User: How does this starting nanobody sit on its target, an AraC/XylS-type helix-turn-helix protein from an unclassified Luteitalea?

Target: MEAAVRQAATFVEANAEQPMSVDDIASACGLHVRTLYRNFNSEFRLSPKRYLRRCRLDRIRADLLVARPGLTVTTVAIRHGVTHLGRFAREYAAAFGEPPSATLRRAREAIGAPGAALAPTLPSGQ

Nanobody: QVQLVESGGGLVQAGGSLRLSCAASGSLSDNSVMGWYRQAPGKQRELVAAIGRYARPAYADSVKGRFTLSRDNAKNTVYLQMNSLKPEDTAVYYCNVYSGKSYWGQGTQVTVSS

Predicted starting complex, target first:
């Protein structure tokens, strides 16, 4: 039982960037959908669908933090399998306490001009 | 409050390897991010790699395939394995943890000689 739920979680984590349904997860692990839900709620206190969304949200946030020139929230979200951008933005904010655009802005400020990034208020203490 | 303990920097020949670690004290939120930035003299600080609780790491293009970031959630510790090091990897490496706000390490020098 715990081995099967860990297998399902590993499958979700490995494939989070691909479109997938709860049925896809259950099929990959040889579990009935009802059993999958019970085991995920017991182990993670999340439904399989919420677990998948959390994995995608974490990956999206990590990519926003790289803050490549020209990168947009929309481009990153689509790359990670987001199909409903409005819902995504609400789910992202609920998970992380800020909208995805704020994460990107903060990341760009963290890499910004050398003087700004190294202002004495950060590393020296004093 | 979160305090960070960094270790693992030093001097290494080109082509060599180093492993950095960063342990965070206290409890981190479920949505926390851990990772590493670096800054070479005269250059902007850049993200090297970052990881949340539930996903694979993201990497800067310049280190992808050579560096591996991993996170031990039970120990609130992140590890950066740096392989195939190049002189251009020479920088001060800063641990960063975001959990409600950003926390920064003091930095550790990594020097790659040719």
């Amino acid at each position: 039982m715990e081995a099967a739920v860990r297998q399902a979680a590993t499958f979700v984590e490995a494939n989070a960037e691909q479109p997938m349904s709860v049925d896809d997860i259950a099929s990959a692990c040889g579990l009935h959908v009802r059993t999958l839900y019970r085991n995920f709620n017991s182990e993670f206190r999340l439904s399989p669908k919420r677990y998948l969304r959390r994995c995608r949200l974490d990956r999206i946030r990590a990519d926003l933090l790289v803050a490549r020139p020209g990168l947009t929230v929309t481009t990153v979200a689509i790359r990670h399998g987001v199909t409903h951008l409005g819902r995504f933005a609400r789910e992202y904010a609920a998970a992380f306490g800020e909208p995805p655009s704020a994460t990107l802005r903060r990341a760009r400020e963290a890499i910004g001009a050398p003087g700004a990034a190294l202002a004495p208020t950060l590393p020296s203490g004093q | 409050q979160v305090q960070l303990v960094e270790s693992g920097g030093g001097l290494v020949q080109a082509g060599g390897s180093l492993r950095l670690s960063c342990a965070a004290s206290g409890s981190l939120s479920d949505n926390s991010v851990m990772g590493w930035y670096r800054q070479a003299p005269g250059k902007q600080r850049e993200l090297v790699a970052a990881i949340g609780r539930y996903a694979r790491p993201a990497y800067a293009d310049s280190v992808k395939g050579r560096f591996t970031l991993s996170r031990d959630n039970a120990k609130n510790t992140v590890y950066l394995q740096m392989n195939s090091l190049k002189p251009e990897d020479t920088a001060v490496y800063y641990c960063n943890v975001y959990s409600g706000k950003s926390y920064w390490g003091q930095g550790t020098q990594v020097t790659v000689s040719s």

Advisor: All structures and binding outcomes here come from computation, not measurement. Numbering is sequential, not an antibody scheme.

The nanobody lies along a largely helical, arginine-rich surface. Its CDR1 loop meets target Arg54, Arg61, Leu65 and Phe96, while CDR2 follows the helix from target Tyr51 to Ala62. In CDR3, Tyr98 rests on target Arg106. The framework reaches target Leu65, Val66, Arg68 and the stretch around Ala110.

User: What do N31M and A58Y do together?

Advisor: Predicted binding is much weaker, with no reliable placement. In the parent sequence, Asn31 touches target Arg61 and Phe96, and Ala58 fits against target Ala62. Tyrosine may be too bulky there, but either edit could be responsible.

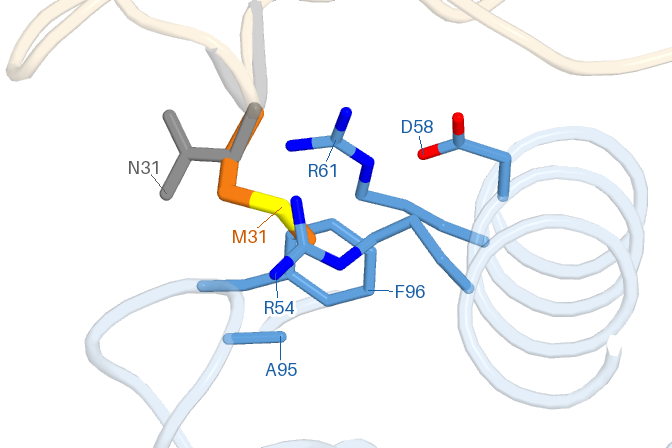
N31M overlaid on the parent pose, with the old side chain gray, the new one orange, and target residues including Arg61 and Phe96 blue. Throughout, dashed lines are the polar contacts of just the one model drawn; some don't hold up in repeat predictions, and the text doesn't count them.

User: What about G100D in CDR3?

Advisor: It is expected to help, and this design becomes the parent sequence. Gly100 has no steady contact, and Asp100 only grazes target Arg106, so any benefit may come from general charge attraction or loop shape. Elsewhere, Tyr98 gains packing on target Leu65, Asn31 hydrogen-bonds to target Arg54, and Asp30 trades its salt bridge with that arginine for a backbone hydrogen bond.

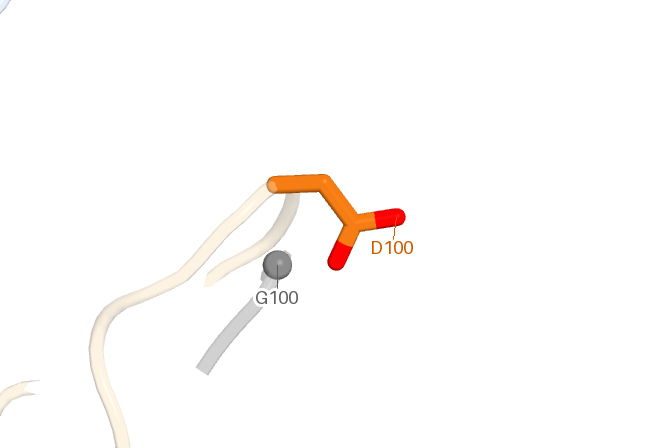
G100D, with no target residue near enough to draw.

User: And N31H with S102T?

Advisor: That design is far less likely to bind, by the model. His31 keeps the contacts with target Arg61 and Phe96 and adds Gly97, but loses asparagine's hydrogen bonds to target Arg54 and the Ala95 backbone. Position 102 skims target Arg106 either way. The lost bonds may matter, though neither edit is isolated.

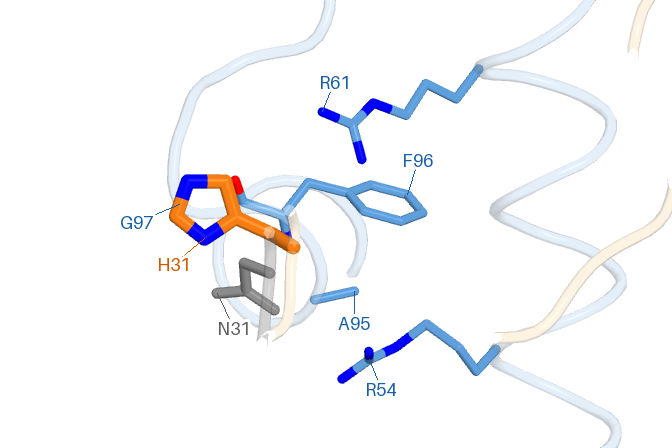
N31H beside target Arg54, Arg61, Ala95, Phe96 and Gly97.

User: How does Y98Q fare with D100G?

Advisor: The pair is expected to hurt. Tyr98 packs on target Leu65, Glu98 and Arg106, hydrogen-bonding to the latter two, whereas Gln98 only brushes Leu65. Glutamine probably cannot replace the ring's broad surface, but the design also undoes the favorable Asp100 edit.

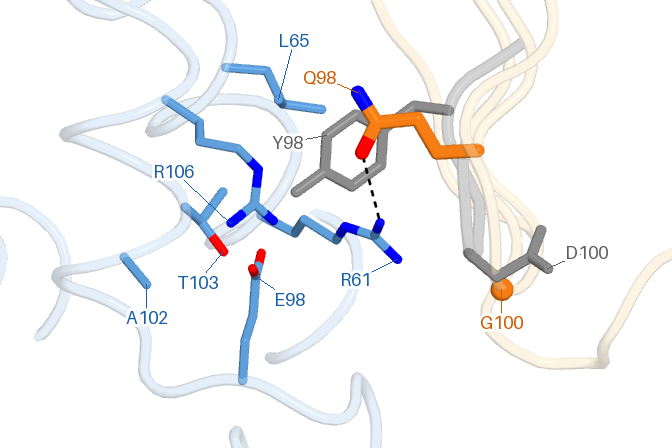
Y98Q and D100G, with target Leu65, Glu98 and Arg106.

User: What happens with N31R and A55G?

Advisor: Predicted binding is stronger, and both edits enter the parent sequence. Arg31 keeps the contacts with target Arg61, Ala95 and Phe96, dropping the bond to Arg54, which regains its salt bridge with binder Asp30. Gly55 gives up alanine's packing on target Asp58, while binder Arg53 gains a backbone hydrogen bond to that aspartate and Tyr54 packs on target Cys55. Glycine may let CDR2 settle closer, though the credit cannot be divided.

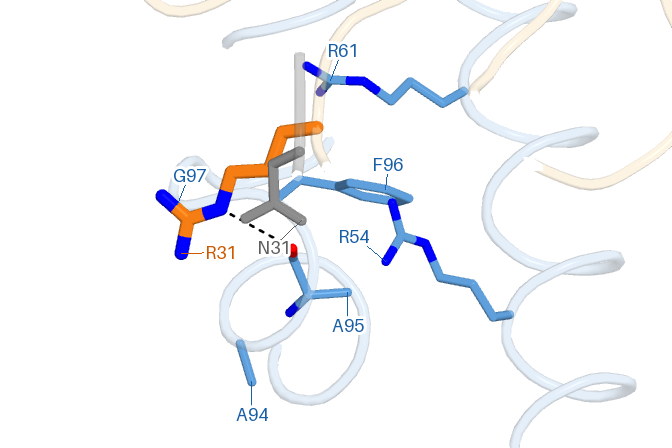
N31R near target Arg54, Arg61, Ala95 and Phe96.

User: What does Y54F do?

Advisor: It weakens predicted binding. Phe54 keeps the packing on target Tyr51, Arg54 and Cys55 and the backbone hydrogen bond to Asp58, and trades packing on Asp58 for Leu46. Binder Asp30 loses its salt bridge, but these contacts do not clearly explain the decline.

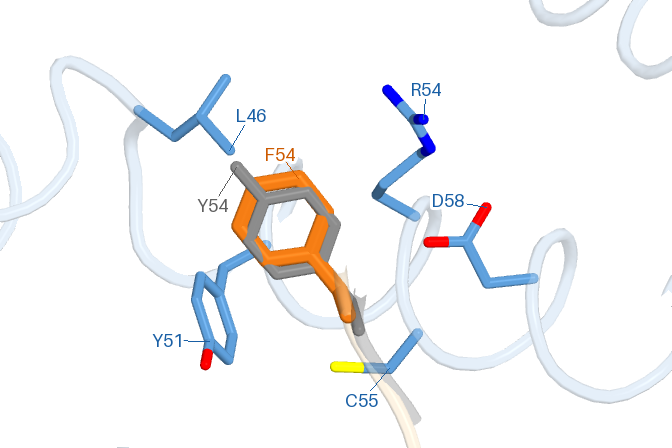
Y54F among target Leu46, Tyr51, Arg54, Cys55 and Asp58.

User: And Y54F with Y59G?

Advisor: By the model, this design is less likely to bind than the parent sequence. Phe54 sits as before, while Gly59 lacks Tyr59's backbone hydrogen bond to target Arg68. Binder Arg31 gains a bond to the target's Ala94 backbone, but Tyr98 loses packing on target Arg61 and Thr103. Since Y54F alone is unfavorable, glycine's share is unclear.

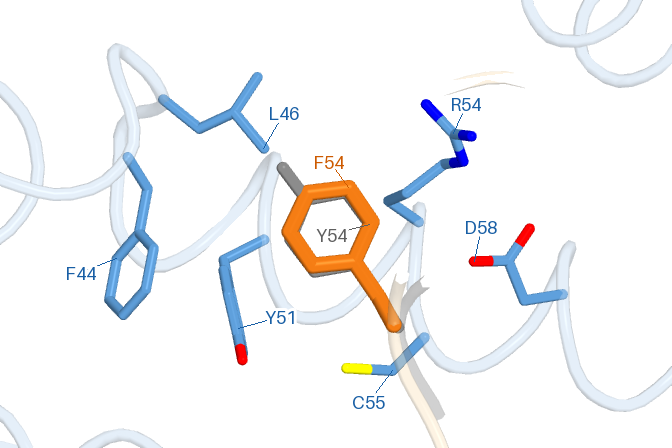
Y54F with target Phe44, Leu46, Tyr51 and Arg54.

User: What about A58L with Y98F?

Advisor: They are expected to hurt badly, and the model finds no convincing pose. Leucine may crowd target Ala62 and Asp63, where Ala58 fits. Phenylalanine lacks the hydroxyl that probably supports Tyr98's hydrogen bonds to target Glu98 and Arg106. Either could account for the drop.

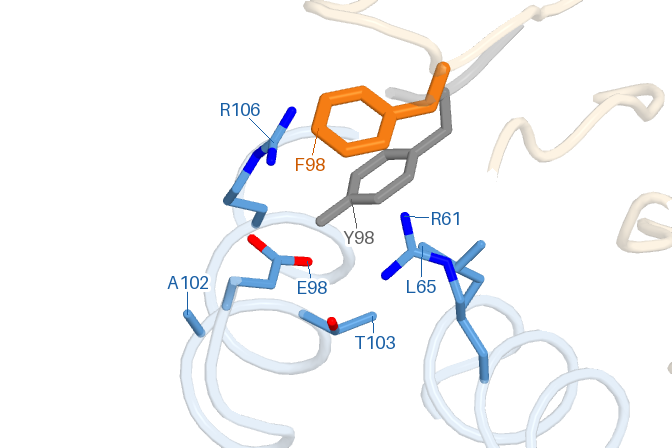
Y98F superimposed on the parent pose, near target Leu65, Glu98 and Arg106.

User: Suppose Y54F comes with P57Q?

Advisor: Predicted binding is far weaker, and the placement becomes uncertain. Pro57 hardly touches target Arg59, yet this design fares worse than Y54F alone. That suggests proline's rigidity helps shape CDR2.

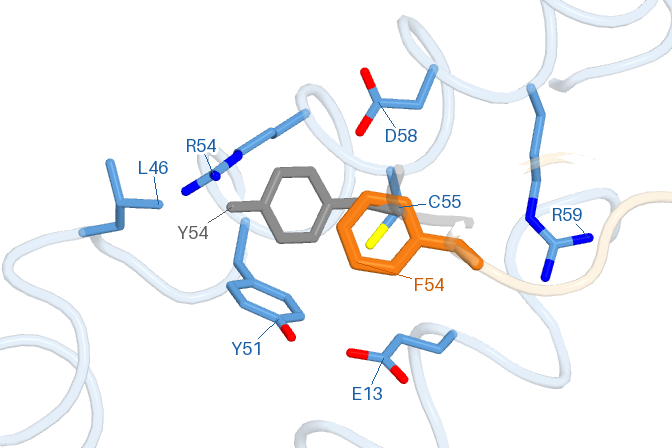
Y54F near target Tyr51, Arg54, Asp58 and Arg59.

User: How about G52Y and Y59E?

Advisor: The model makes binding much less likely, with no dependable pose. Gly52 lies just at target Asp58, where a ring may not fit. Glutamate also replaces Tyr59, whose backbone bonds to target Arg68. Their effects cannot be separated.

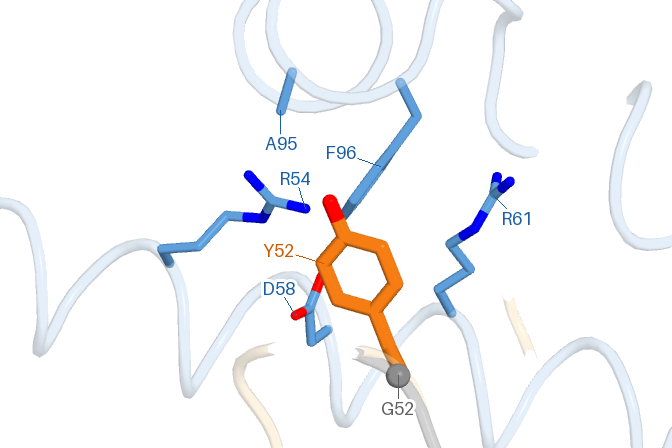
G52Y laid onto the parent pose, with target Arg54, Asp58 and Arg61.

User: What does G55V do?

Advisor: This single edit is expected to hurt greatly, leaving no trustworthy pose. Gly55 lightly touches target Glu13 and Cys55. Alanine is accommodated here in earlier designs, so branched valine probably crowds the helix or strains the CDR2 turn.

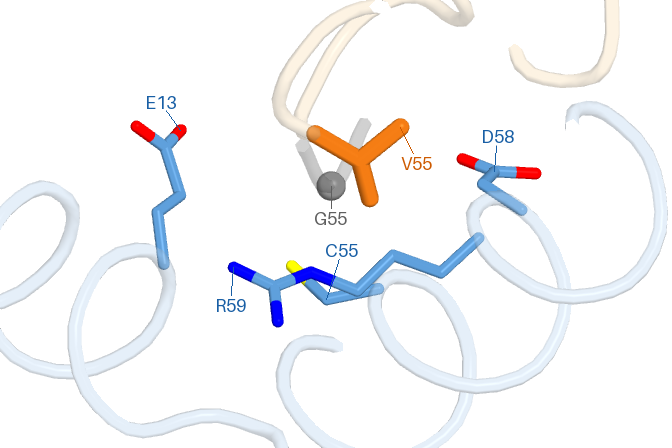
G55V beside target Glu13, Cys55, Asp58 and Arg59.

User: And Y54D with D100T?

Advisor: Predicted binding falls sharply, and the complex is unresolved. Aspartate removes the ring that packs on target Tyr51 and puts negative charge near target Asp58. Threonine replaces Asp100, whose backbone now bonds to target Arg106. Both are plausible causes.

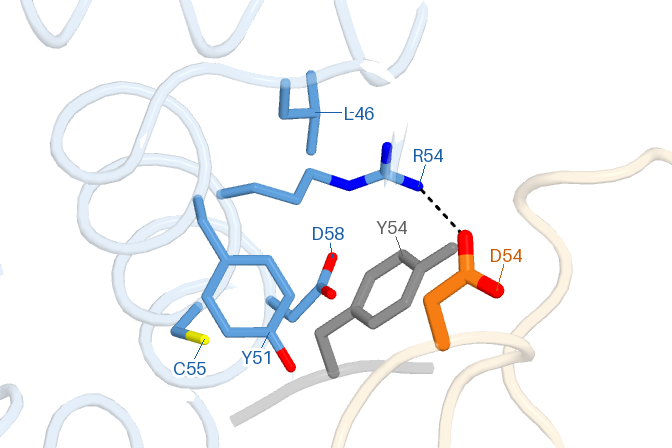
Y54D among target Tyr51, Arg54, Cys55 and Asp58.

User: What follows from D30I and G55Y?

Advisor: This design is much less likely to bind, by the model, and has no settled position. Isoleucine cannot form Asp30's salt bridge with target Arg54, and tyrosine adds bulk where valine is already unfavorable. Neither is tested alone.

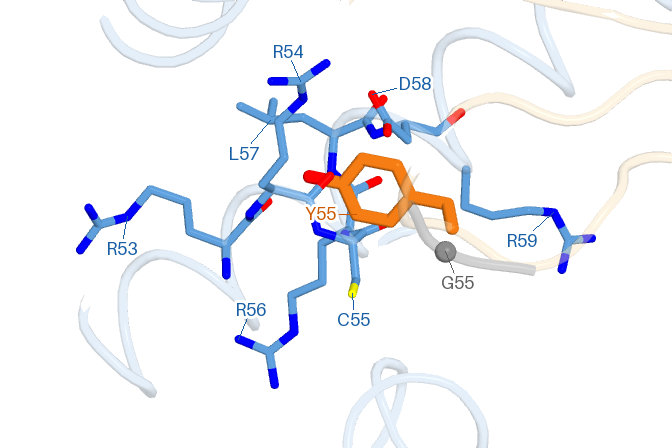
G55Y overlaid on the parent pose, near target Cys55, Asp58 and Arg59.

User: How do Y54H and Y59T fare?

Advisor: They are expected to hurt considerably, with no reliable pose to inspect. Histidine's smaller, more polar ring may pack poorly against target Tyr51 and Cys55. Threonine might instead disturb the backbone that bonds to target Arg68.

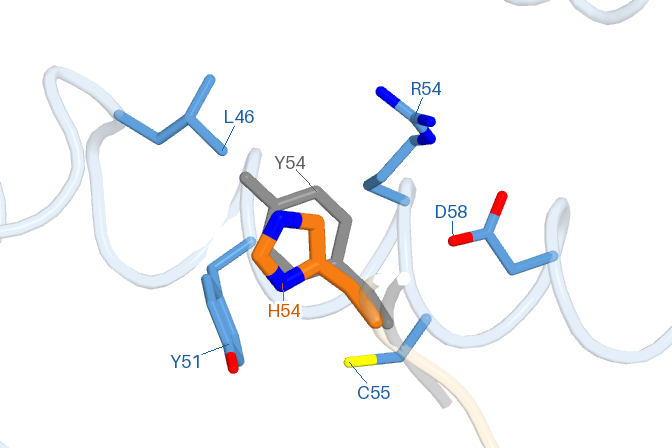
Y54H placed on the parent pose, with target Leu46, Tyr51 and Cys55.

User: What about K101R?

Advisor: Predicted binding is weaker, although the charge is unchanged. Lys101 grazes target Arg106, whereas Arg101 grazes Leu122. Binder Tyr98 loses packing on target Thr103, and Ser99 loses its backbone hydrogen bond to target Arg106, suggesting that CDR3 shifts.

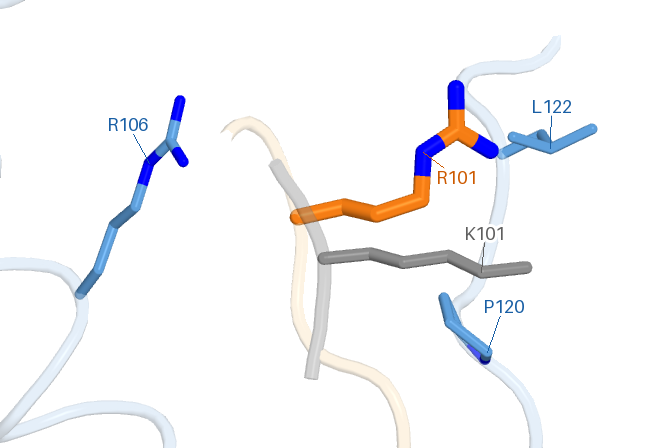
K101R near target Arg106, Pro120 and Leu122.

User: And Y59R with S102R?

Advisor: The model rates binding far less likely and cannot place the nanobody with confidence. Tyr59 bonds to target Arg68 and Ser102 skims target Arg106, so both edits bring positive charge toward arginines. Repulsion is plausible, though unproven for either.

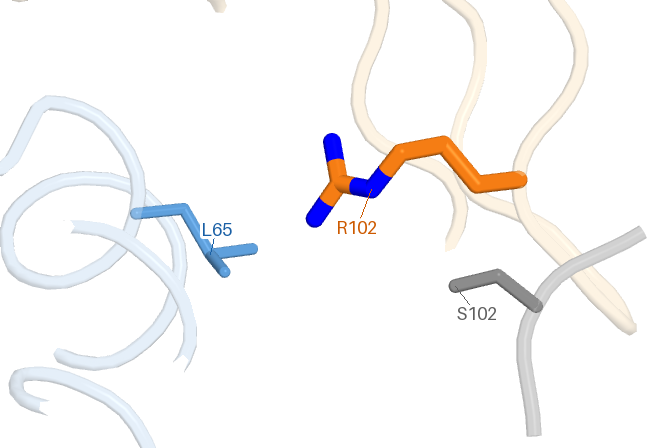
S102R with target Leu65.

User: What do Y54R and S102Q do?

Advisor: They weaken predicted binding greatly, leaving the pose in doubt. A flexible, charged side chain replaces the binder's ring beside target Tyr51 and Arg54, probably a poor match. Ser102 makes little contact, but its edit may contribute.

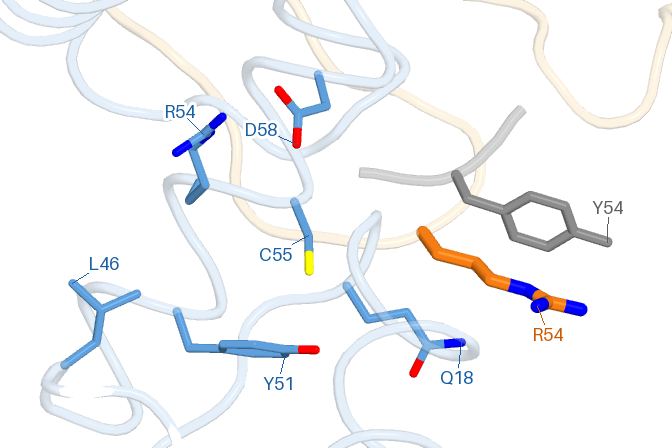
Y54R among target Leu46, Tyr51, Arg54 and Asp58.

User: What happens when V33A accompanies Y54F?

Advisor: The pair is expected to help, and both edits join the parent sequence. Ala33 only brushes target Arg61 and Leu65, where valine packs, and Phe54 sits as it does alone. Binder Ser32 gains a backbone hydrogen bond to target Arg61, Arg31 bonds to the target's Ala94 backbone, and Arg45 packs on target Leu118. The Asp30 salt bridge and binder Arg53's bond to target Asp58 are lost.

Because Y54F alone is unfavorable, V33A makes the difference, perhaps by letting CDR1 approach more closely. Its effect alongside Tyr54 is unknown.

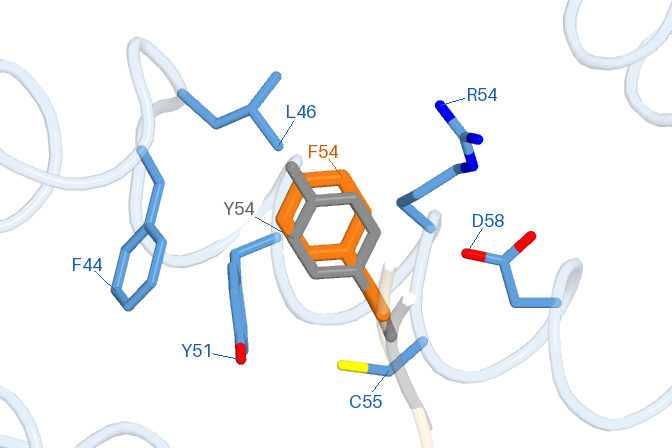
Y54F beside target Phe44, Leu46, Tyr51, Arg54 and Cys55.

User: What does K101R do in this parent sequence?

Advisor: Predicted binding is essentially unchanged, so Lys101 stays. Lysine skims target Arg106 and Gln126, and arginine only Arg106. The CDR3 contacts lost with this edit earlier are not lost here, which may explain the difference.

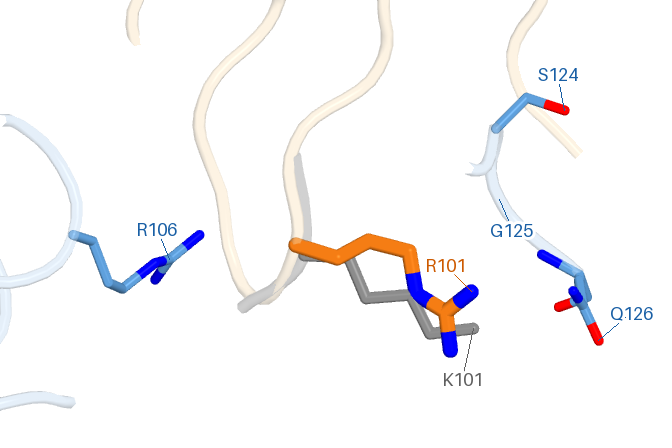
K101R near target Arg106, Ser124, Gly125 and Gln126.

User: Which design comes out best overall?

Advisor: The one carrying N31R, V33A, Y54F, A55G and G100D. Its predicted binding is far stronger than the starting design's, and its interface is modelled with confidence.

Final sequence: QVQLVESGGGLVQAGGSLRLSCAASGSLSDRSAMGWYRQAPGKQRELVAAIGRFGRPAYADSVKGRFTLSRDNAKNTVYLQMNSLKPEDTAVYYCNVYSDKSYWGQGTQVTVSS

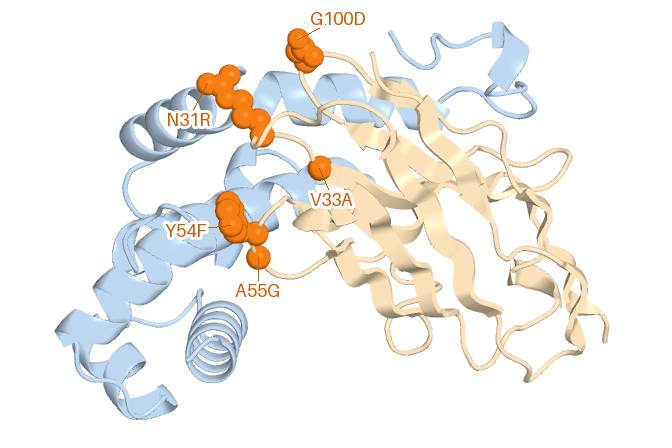
The final complex, with the target pale blue, the binder pale orange and side chains that differ from the start as orange spheres.

User: So what does this target want from a binder?

Advisor: The predictions favor aromatic rings at two binder positions: 54, against target Leu46, Tyr51, Arg54 and Cys55, and 98, where tyrosine both packs and hydrogen-bonds around target Leu65, Glu98 and Arg106. Phenylalanine at 54 is favored only alongside Ala33.

They also favor backbone hydrogen bonds, from binder positions 30 to 32 to target Arg54 and Arg61, 54 to Asp58, 59 to Arg68, and 99 to Arg106. Binder Arg31 suits the backbone of target Ala94 and Ala95, and Asp100 suits this positive surface. In the framework, Leu47 covers target Leu65 and Val66, Asp61 pairs with target Arg68, and Tyr37 and Trp104 rest on target Ala110.

The predictions favor keeping CDR2 compact, with Gly52, Gly55, Pro57 and Ala58. The clearest thing to avoid is bulk at 55. Paired edits also argue, less firmly, against bulk at 52 or 58, charged or strongly polar residues at 54, replacing Tyr59 or Tyr98, and extra positive charge near target Arg68 and Arg106.